# Molecular recognition of a DUF4431 protein by a minibinder

The target was a DUF4431 domain-containing protein from Methyloceanibacter.

Target sequence: MKHATWLLSLILMLAASSAQAASCLQANAPGEIAEGRLSLGQFEDAAGRPEQAFILTLPAPACLEGSEETDNIGDVATIHVYALDETLSAALRKFVGKEVQVRGTPFGAHTAHHHAPIMMDISEIDEI

Starting binder sequence: DELLREIFEEEFERILRIAKEVGVIEEDDEEEEERMREHFEKQLEKFLEEVKDVEDEELKIEALKLLMYRLAVQWAPHSDERKRLLAQ

Computed backbone of the complex, before any changes:
Amino acid sequence: MKHATWLLSLILMLAASSAQAASCLQANAPGEIAEGRLSLGQFEDAAGRPEQAFILTLPAPACLEGSEETDNIGDVATIHVYALDETLSAALRKFVGKEVQVRGTPFGAHTAHHHAPIMMDISEIDEI
Amino acid sequence: DELLREIFEEEFERILRIAKEVGVIEEDDEEEEERMREHFEKQLEKFLEEVKDVEDEELKIEALKLLMYRLAVQWAPHSDERKRLLAQ
């Protein structure tokens, strides 16, 4: 009983350390993972014209690390997700209102069409 | 590097023209145009460093065009149609 309790505590501490050490998404790295509730937000472009964006609301804040100044983002609660692949774009529309896991390439917002501090070009989406 | 930079300039001018035509960059927004150019140029320099030891020129050209497409669609995350037009 003492050994099992001690081992569980050690495993939990290692898991927490690993999660904390890997808490920042790596800018421009493919295959980064984020999870949260997907919604379709209403925004405006630079000319004030309405446009929509898929927003992933995270259960815990995320950060972004990268070599570019714009790719270093402190703790934020939302990611703007989009897809190059039209099948994935359709999946995003289908999963609005759901809890999802996305995999893709994160980067820092840098245009008027970016509606969260962290962007993600997704390669995968799954309902969780 | 000289051929890749020439291809970059040709692709960038095409991308910028289309971006203005589809309205993801306003025709008279010189600051956004300059930000786009600066962003693409920074990514070009990183790309050239990454492929400096690659001997296959055709592979490098195709990789550059793919990079520039992925950069261009960052200006149109909201629209599949605009992403398609930028890819042409």
């Amino acid at each position: 009983m003492k050994h099992a309790t001690w081992l569980l505590s050690l495993i939990l501490m290692l898991a927490a350390s690993s999660a904390q050490a890997a808490s920042c998404l790596q800018a421009n790295a493919p295959g980064e993972i984020a999870e949260g509730r997907l919604s379709l937000g209403q925004f405006e472009d630079a000319a004030g014209r309405p446009e929509q964006a898929f927003i992933l609301t995270l259960p815990a804040p995320a950060c972004l690390e990268g070599s570019e100044e714009t790719d270093n983002i402190g703790d934020v609660a939302t990611i703007h997700v989009y897809a190059l692949d039209e099948t994935l774009s359709a999946a995003l529309r289908k999963f609005v209102g759901k809890e999802v896991q996305v995999r893709g390439t994160p980067f820092g917002a840098h245009t008027a069409h970016h509606h969260a501090p962290i962007m993600m070009d997704i390669s995968e989406i799954d309902e969780i | 590097d000289e051929l890749l930079r020439e291809i970059f300039e040709e692709e960038f001018e095409r991308i910028l023209r289309i971006a203005k035509e589809v309205g993801v960059i306003e025709e008279d927004d010189e600051e956004e145009e300059e930000r786009m150019r600066e962003h693409f140029e920074k990514q070009l320099e990183k790309f050239l460093e990454e492929v400096k030891d690659v001997e296959d020129e055709e592979l490098k050209i195709e990789a550059l065009k793919l990079l520039m497409y992925r950069l261009a669609v960052q200006w149109a995350p909201h629209s599949d149609e605009r992403k398609r037009l930028l890819a042409q």

All structures and binding changes described here were predicted by computation, not observed in experiments.

## Around the target's histidine-rich loop

The first variant was E26I/Q74I. In a binder loop, Glu26 lay against the target's Ala47 and formed a salt bridge with its Arg49. Gln74, in the binder's third helix, rested on target Phe107 and made a hydrogen bond to His110 and a backbone hydrogen bond with His114. In this model, the pair appeared to leave the binder far worse at binding than its parent, the best design up to that point. No reliable bound structure emerged. Isoleucine's side chain cannot make polar bonds, which may have mattered, but neither mutation was tested alone.

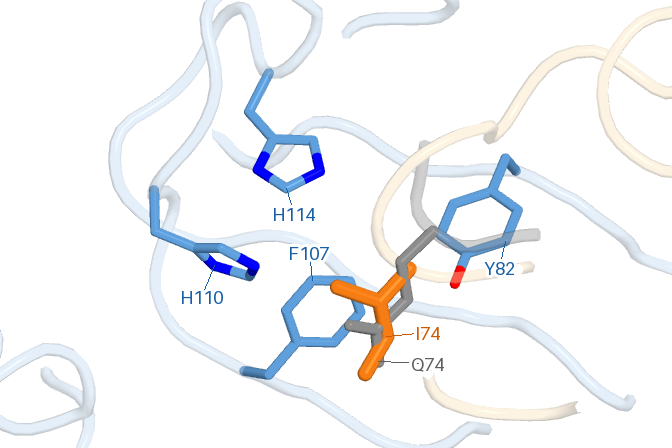
Q74I is shown with target Phe107, His110 and His114, with the old side chain in gray, the new one in orange and target residues in blue. Throughout, dashed lines are the polar contacts of just the one model drawn; the discussion ignores those that don't recur across predictions.

V24I/K42I altered the binder's loop residue Val24, which met target His113 through packing and a backbone hydrogen bond, and its second-helix Lys42, which grazed target Glu68. Versus the parent, the variant was predicted to bind worse. Ile24 kept the hydrogen bond but lost the packing, while Ile42 settled against Glu68, and contacts shifted along the binder's third and fourth helices. The extra bulk may have fitted poorly beside the histidine, and a hydrocarbon offered the glutamate no complementary charge.

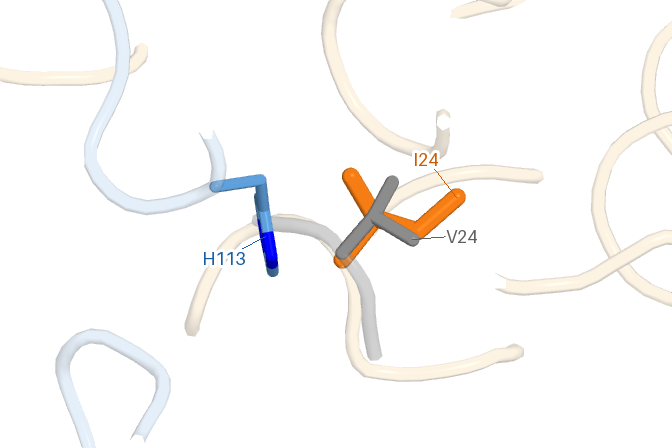
V24I is shown beside target His113.

E32K reversed the charge of Glu32, a residue of the binder's second helix that only brushed target Thr111 and Ala112. Against the target, this variant was computed to perform far worse than the parent. The binder could no longer be placed with confidence. Such faint original contacts did not explain so large an effect.

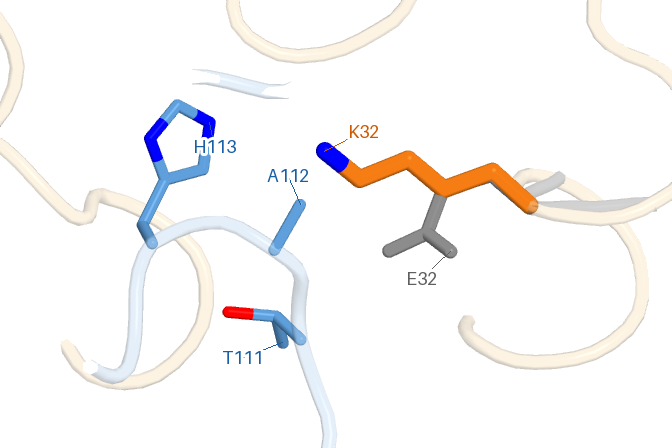
E32K is overlaid on the parent's pose near target Thr111, Ala112 and His113.

Q74H/P77E replaced the binder's Gln74, the partner of target Phe107, His110 and His114, along with Pro77 in the following loop, which nestled against target His80, Tyr82 and His113. The prediction, in short, was much weaker binding. The binding mode was left uncertain. A carboxylate may have been costly to bury among aromatic rings, and histidine may not have reproduced the glutamine's bonding geometry.

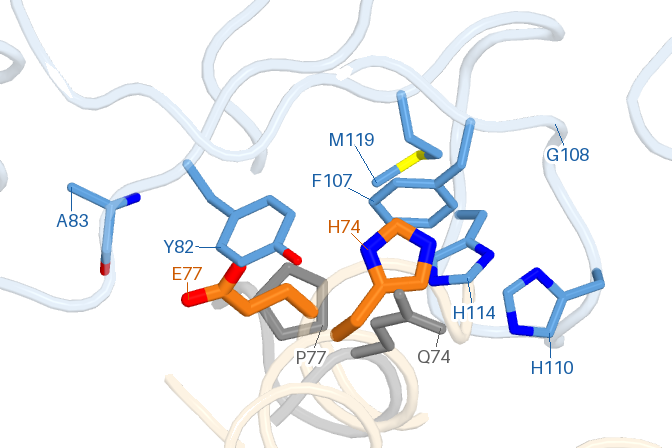
Q74H/P77E is overlaid on the parent's pose among target Tyr82, Phe107, His110 and His114.

## Target Leu84 and the surrounding surface

In P77I/K83R, the binder's Pro77 was again exchanged at its aromatic site, together with fourth-helix Lys83, which leaned on target Leu84. As modelled, these mutations left the binder much less able to bind. There was no dependable complex to inspect. Since both a charged and a nonpolar replacement had now fared badly, proline's constraint on the loop may have been important, although each had come with a second mutation.

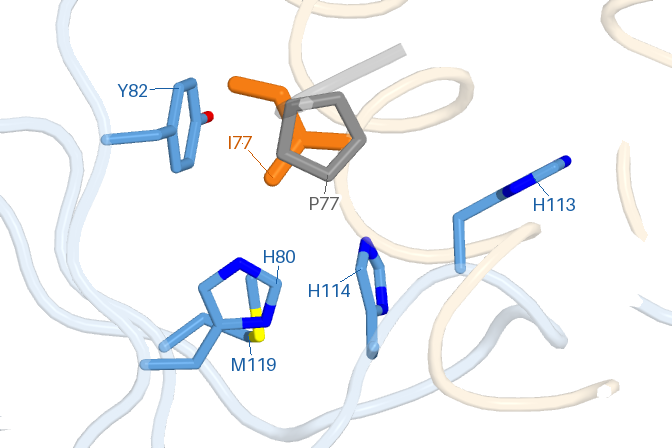
P77I is superimposed on the parent's pose beside target His80, Tyr82 and His113.

E32M/R84Y removed two binder charges: Glu32, at the fringe of target Thr111 and Ala112, and fourth-helix Arg84, which lay against target Glu86 in a salt bridge. Relative to the parent, predicted binding was far poorer. No clear docking arrangement was found. Loss of the ion pair was a possible cause, but position 32 had already proved sensitive by itself.

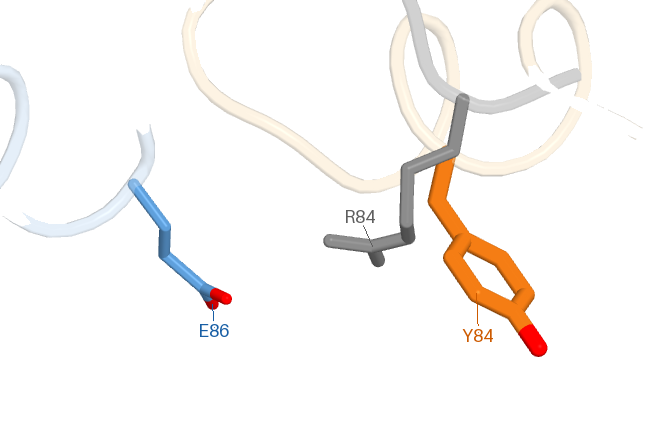
R84Y is shown next to target Glu86.

K46R/Y69F/D80E made conservative changes in the binder's second, third and fourth helices. Lys46 skimmed target Ser67 and Glu68, and Tyr69 rested on target Leu84. Asp80 hydrogen-bonded to target Ser89 and paired with Arg93, while pressing against the like-charged Glu86. The variant performed worse than the parent in the prediction. Phe69 still met Leu84, and Arg46 made only glancing contacts. Glu80 retained the bond to Ser89 but lost the salt bridge, suggesting that the longer side chain misplaced its charge. Packing between binder Val24 and target His113 also disappeared.

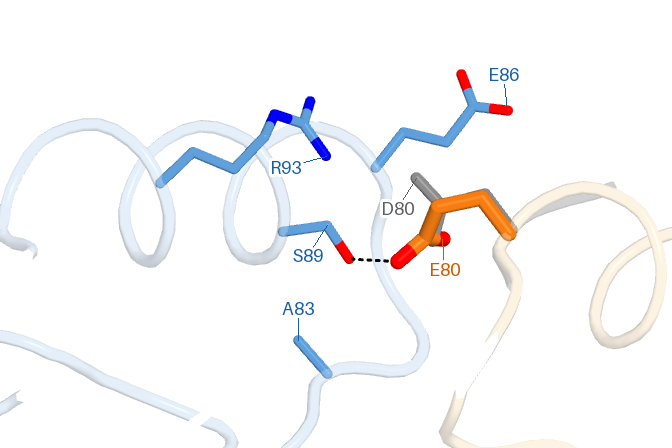
D80E is shown with target Ala83, Glu86, Ser89 and Arg93.

## The binder's 75–78 segment and its partners

W75S/P77E/H78Y changed the end of the binder's third helix and the loop beyond it. Trp75 covered target His110 and Thr111, Pro77 met target His80, Tyr82 and His113, and His78 touched target Glu51 and His113. The likely result was much worse binding. The model could not settle on a complex, perhaps because a broad indole surface and a rigid proline had been removed together.

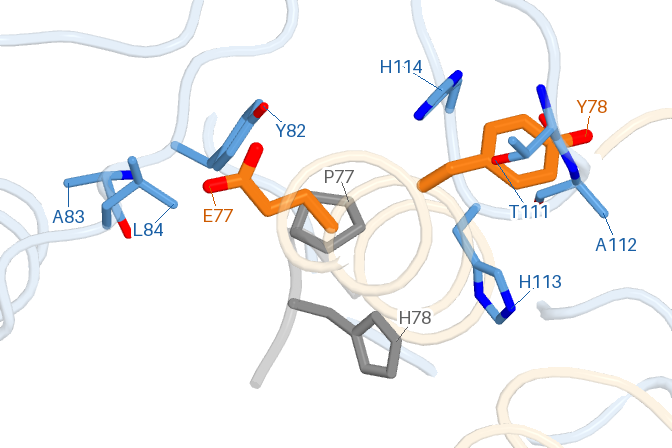
H78Y and P77E are laid onto the parent's pose near target Tyr82, Thr111, His113 and His114.

E32F/R70M/H78Q replaced the binder's peripheral Glu32, its third-helix Arg70, which lay along target Leu84 and paired with target Asp121, and its His78, beside target Glu51 and His113. In the model, the combination appeared to weaken binding greatly. No trustworthy contacts could be assigned. With the sensitive Glu32 and a salt bridge both removed, the result said little about glutamine at position 78.

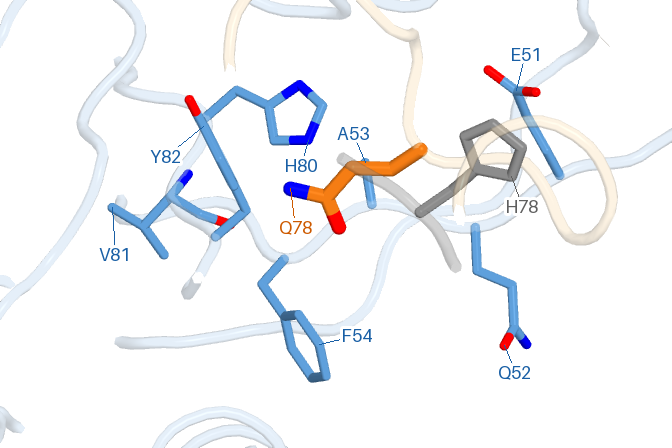
H78Q is laid onto the parent's pose near target Glu51, His80 and Tyr82.

Y69F/H78N removed the hydroxyl from binder Tyr69, on target Leu84, and put a small amide in place of binder His78, whose ring touched target Glu51 and His113. Versus the parent, the variant was predicted to bind better, and it became the new parent. Phe69 preserved the leucine contact, while Asn78 hydrogen-bonded to target Glu51, His80 and the backbone of His113. Nearby, binder Val73 reached target Tyr82, and binder Pro77 lost touch with His80. Binder Lys83 exchanged its Leu84 contact for hydrogen bonds to target Ser89 and the Ala83 backbone. A compact donor and acceptor plausibly suited the polar site around position 78, although the two mutations were not separated.

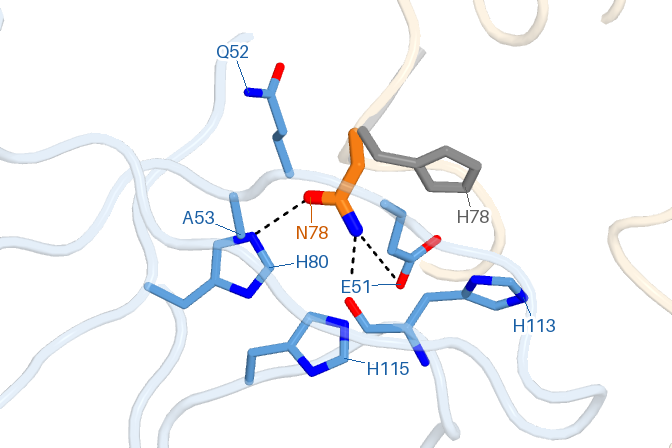
H78N is shown among target Glu51, His80, His113 and His115.

## The binder's first loop and second helix

E27P introduced proline at binder Glu27, a loop residue with no persistent target contact. The variant was computed to perform on par with the parent and was not retained. Pro27 likewise stayed clear of the target. Binder Asn78 lost its hydrogen bond to target Glu51, which suggested that this particular bond was not essential.

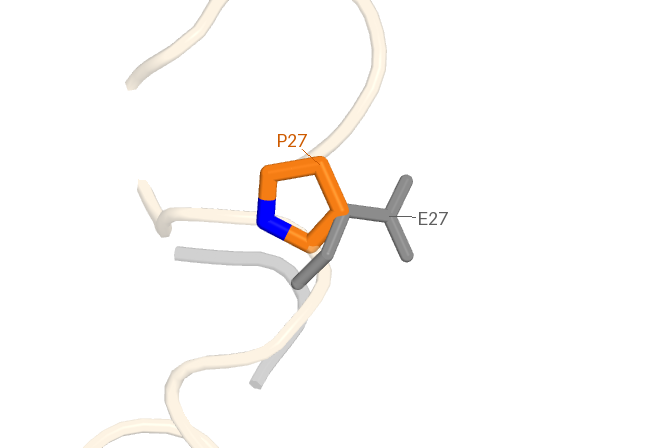
E27P is shown, with no target residue near enough to be drawn.

H39F exchanged one ring for another at His39, where the binder's second helix met target His110. In brief, binding was likely better, and the mutation was carried forward. Phe39 lay against the same histidine. Binder Trp75 gained a backbone hydrogen bond with target Thr111, binder Ala76 came against target His113, and binder Pro77 shifted from His113 to His114, although binder Asp80 lost its bond to target Ser89. Here the gain belonged to a single mutation. The larger, less polar ring probably helped seat the binder against the histidine-rich loop.

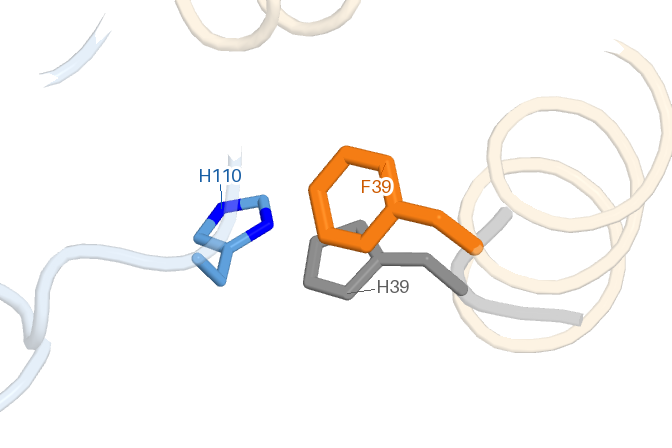
H39F is shown against target His110.

G23Q/F39T/K46Y altered three binder contacts: the backbone hydrogen bond from loop residue Gly23 to target Arg49, the Phe39 ring on target His110, and the salt bridge that Lys46 now made with target Glu68. In this model, the mutations left the binder worse at binding. Gln23 touched Arg49 without the hydrogen bond, Thr39 made no lasting contact, and Tyr46 scarcely reached Glu68. Binder Gln74 also traded its hydrogen bond to His110 for simple packing. Threonine was probably too small to stand in for the ring, but any of these losses could have contributed.

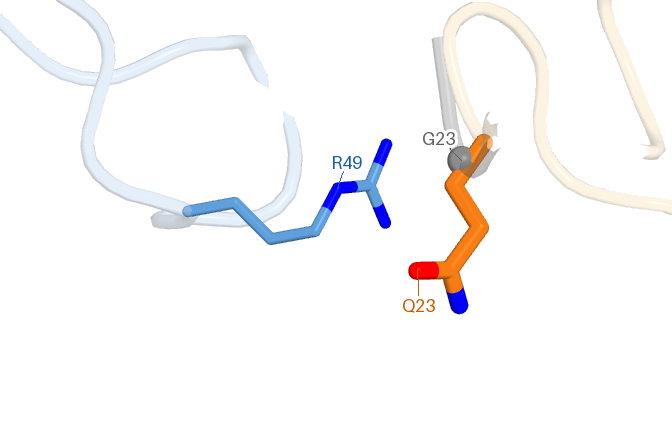
G23Q is shown beside target Arg49.

E32D/K46R/D80S shortened binder Glu32, now lightly touching target His113, and changed binder Lys46 and Asp80, which formed salt bridges with target Glu68 and Arg93, respectively. Compared with the parent, the variant was expected to bind far worse. Arg46 maintained its ion pair, but Asp32 and Ser80 had no stable partners, and binder Gly23 and Glu26 both lost their polar bonds to target Arg49. Weakened anchoring at both target arginines was a plausible cause. Keeping a negative charge at position 32 was not enough to protect this combination.

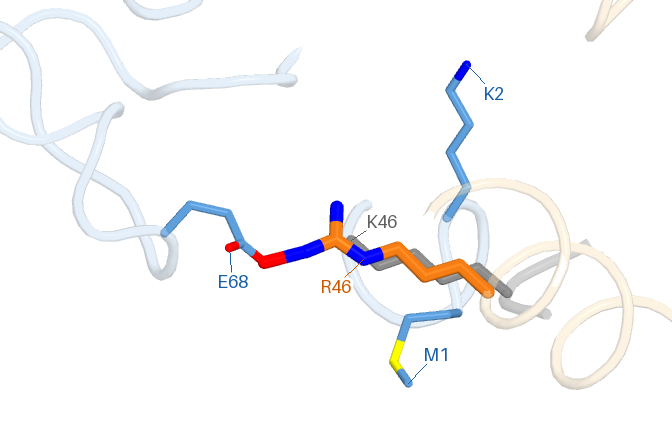
K46R is shown with target Met1, Lys2 and Glu68.

## The binder's third helix and the margins of the interface

K60R conserved the charge of Lys60, a residue in the binder's third helix that did not engage the target. Its predicted performance matched the parent's, and the parent was kept. Arg60 made no sustained contact either, as might be expected of a mild substitution outside the interface.

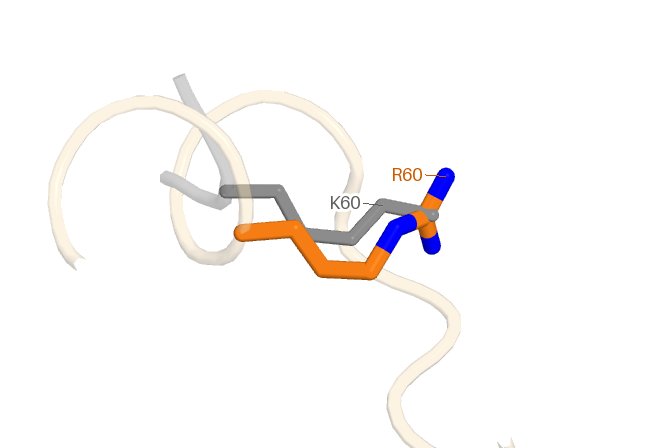
K60R is shown, with no target residue within drawing distance.

E32R/R70K/D80E changed binder Glu32, at the edge of target His113, binder Arg70, on target Leu84, and binder Asp80, paired with target Arg93. The forecast was a large loss of binding. The bound arrangement could not be established. The outcome echoed E32K, so replacing Glu32 may have been sufficient, though D80E had also appeared in an earlier variant that fell behind.

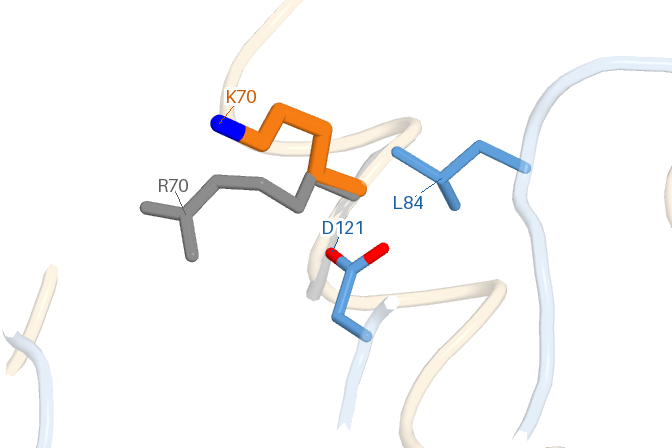
R70K is superimposed on the parent's pose with target Leu84 and Asp121.

I25V/R82F/A87E involved the binder's loop residue Ile25 and its fourth-helix Arg82 and Ala87, none of which held a regular contact with the target. In the model, the trio appeared to improve binding, and this variant became the parent. The new residues made no consistent target contacts either, so the interface offered no explanation. An effect on the binder's own conformation was possible, but could not be assigned to any one mutation.

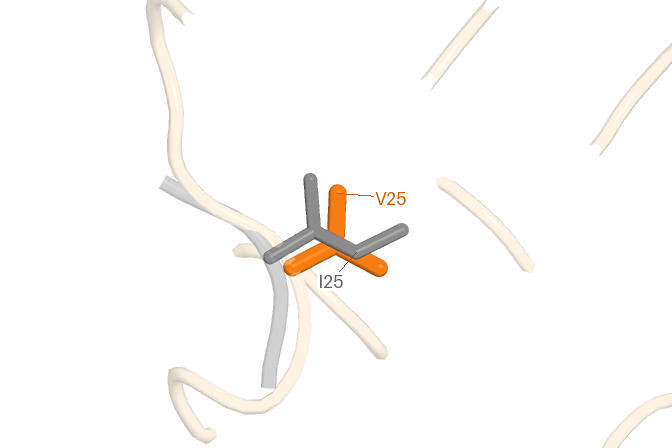
I25V is shown, with no target residue close enough to appear.

E26K/V73I reversed the charge of the binder's loop residue Glu26, which touched target Ala47 and paired with Arg49, and enlarged its third-helix Val73, which sat against target Tyr82 and Leu84. Versus the parent, the variant was predicted to bind about equally well, and it was not adopted. Lys26 kept the alanine contact without the salt bridge, and Ile73 had the same partners as valine. Either the salt bridge contributed little or the larger hydrophobic side chain offset its loss.

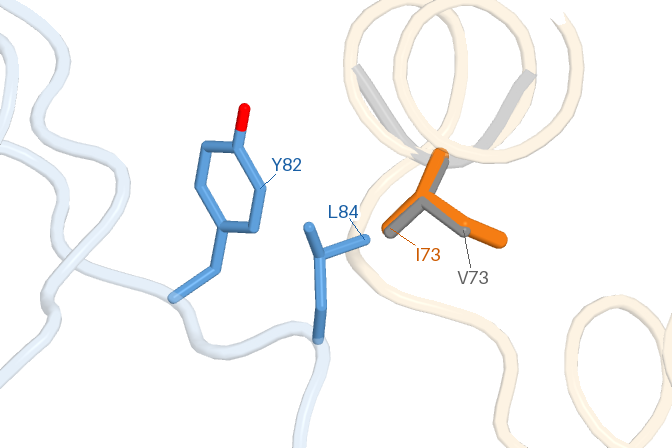
V73I is shown against target Tyr82 and Leu84.

## The interface as a whole

The best design carried I25V/H39F/Y69F/H78N/R82F/A87E. Its interface was modelled with confidence, and it was predicted to bind far better than the starting binder.

Final binder sequence: DELLREIFEEEFERILRIAKEVGVVEEDDEEEEERMREFFEKQLEKFLEEVKDVEDEELKIEALKLLMFRLAVQWAPNSDEFKRLLEQ

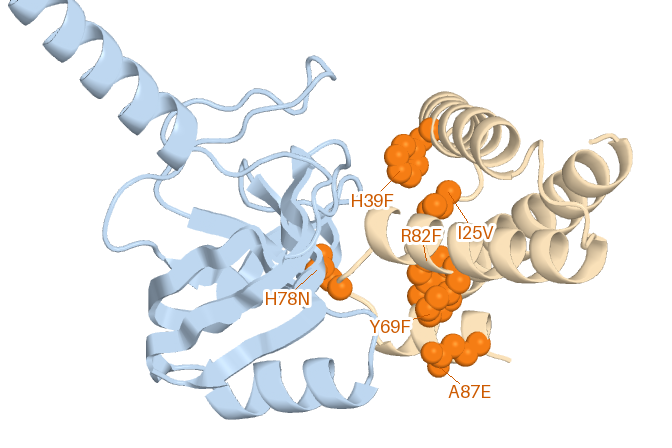
The final complex is shown with the target in pale blue, the binder in pale orange and the side chains that differ from the start as orange spheres.

The predictions favored a binder that met the target's histidine-rich loop with both rings and amides. Binder Phe39 and Trp75 lay against target His110, with phenylalanine preferred to histidine at position 39. Binder Gln74 engaged target Phe107, His110 and His114, while binder Pro77 fitted against target Tyr82 and His114. At position 78, the favored designs had a short amide that linked target Glu51, His80 and the His113 backbone, although its benefit was seen only together with Y69F.

Beside this region, target Leu84 was covered by the nonpolar surfaces of binder Phe69 and Val73 and by Arg70. Complementary charges surrounded these contacts: binder Lys42 and Lys46 faced target Glu68, binder Asp80 faced target Arg93, and binder Lys83 faced target Glu86. Binder Gly23 and Val24 added backbone hydrogen bonds with target Arg49 and His113. The salt bridge from binder Glu26 appeared dispensable, at least alongside V73I.

The predictions argued against replacing binder Glu32, despite its sparse contacts, though only the lysine substitution was tested alone. They also disfavored every combination that replaced binder Gln74, Trp75, Pro77 or Asp80, including those that merely lengthened the aspartate. On the whole, they favored keeping those residues and the surrounding charge pairs, with a nonpolar ring at position 39 and a compact hydrogen-bonding side chain at position 78.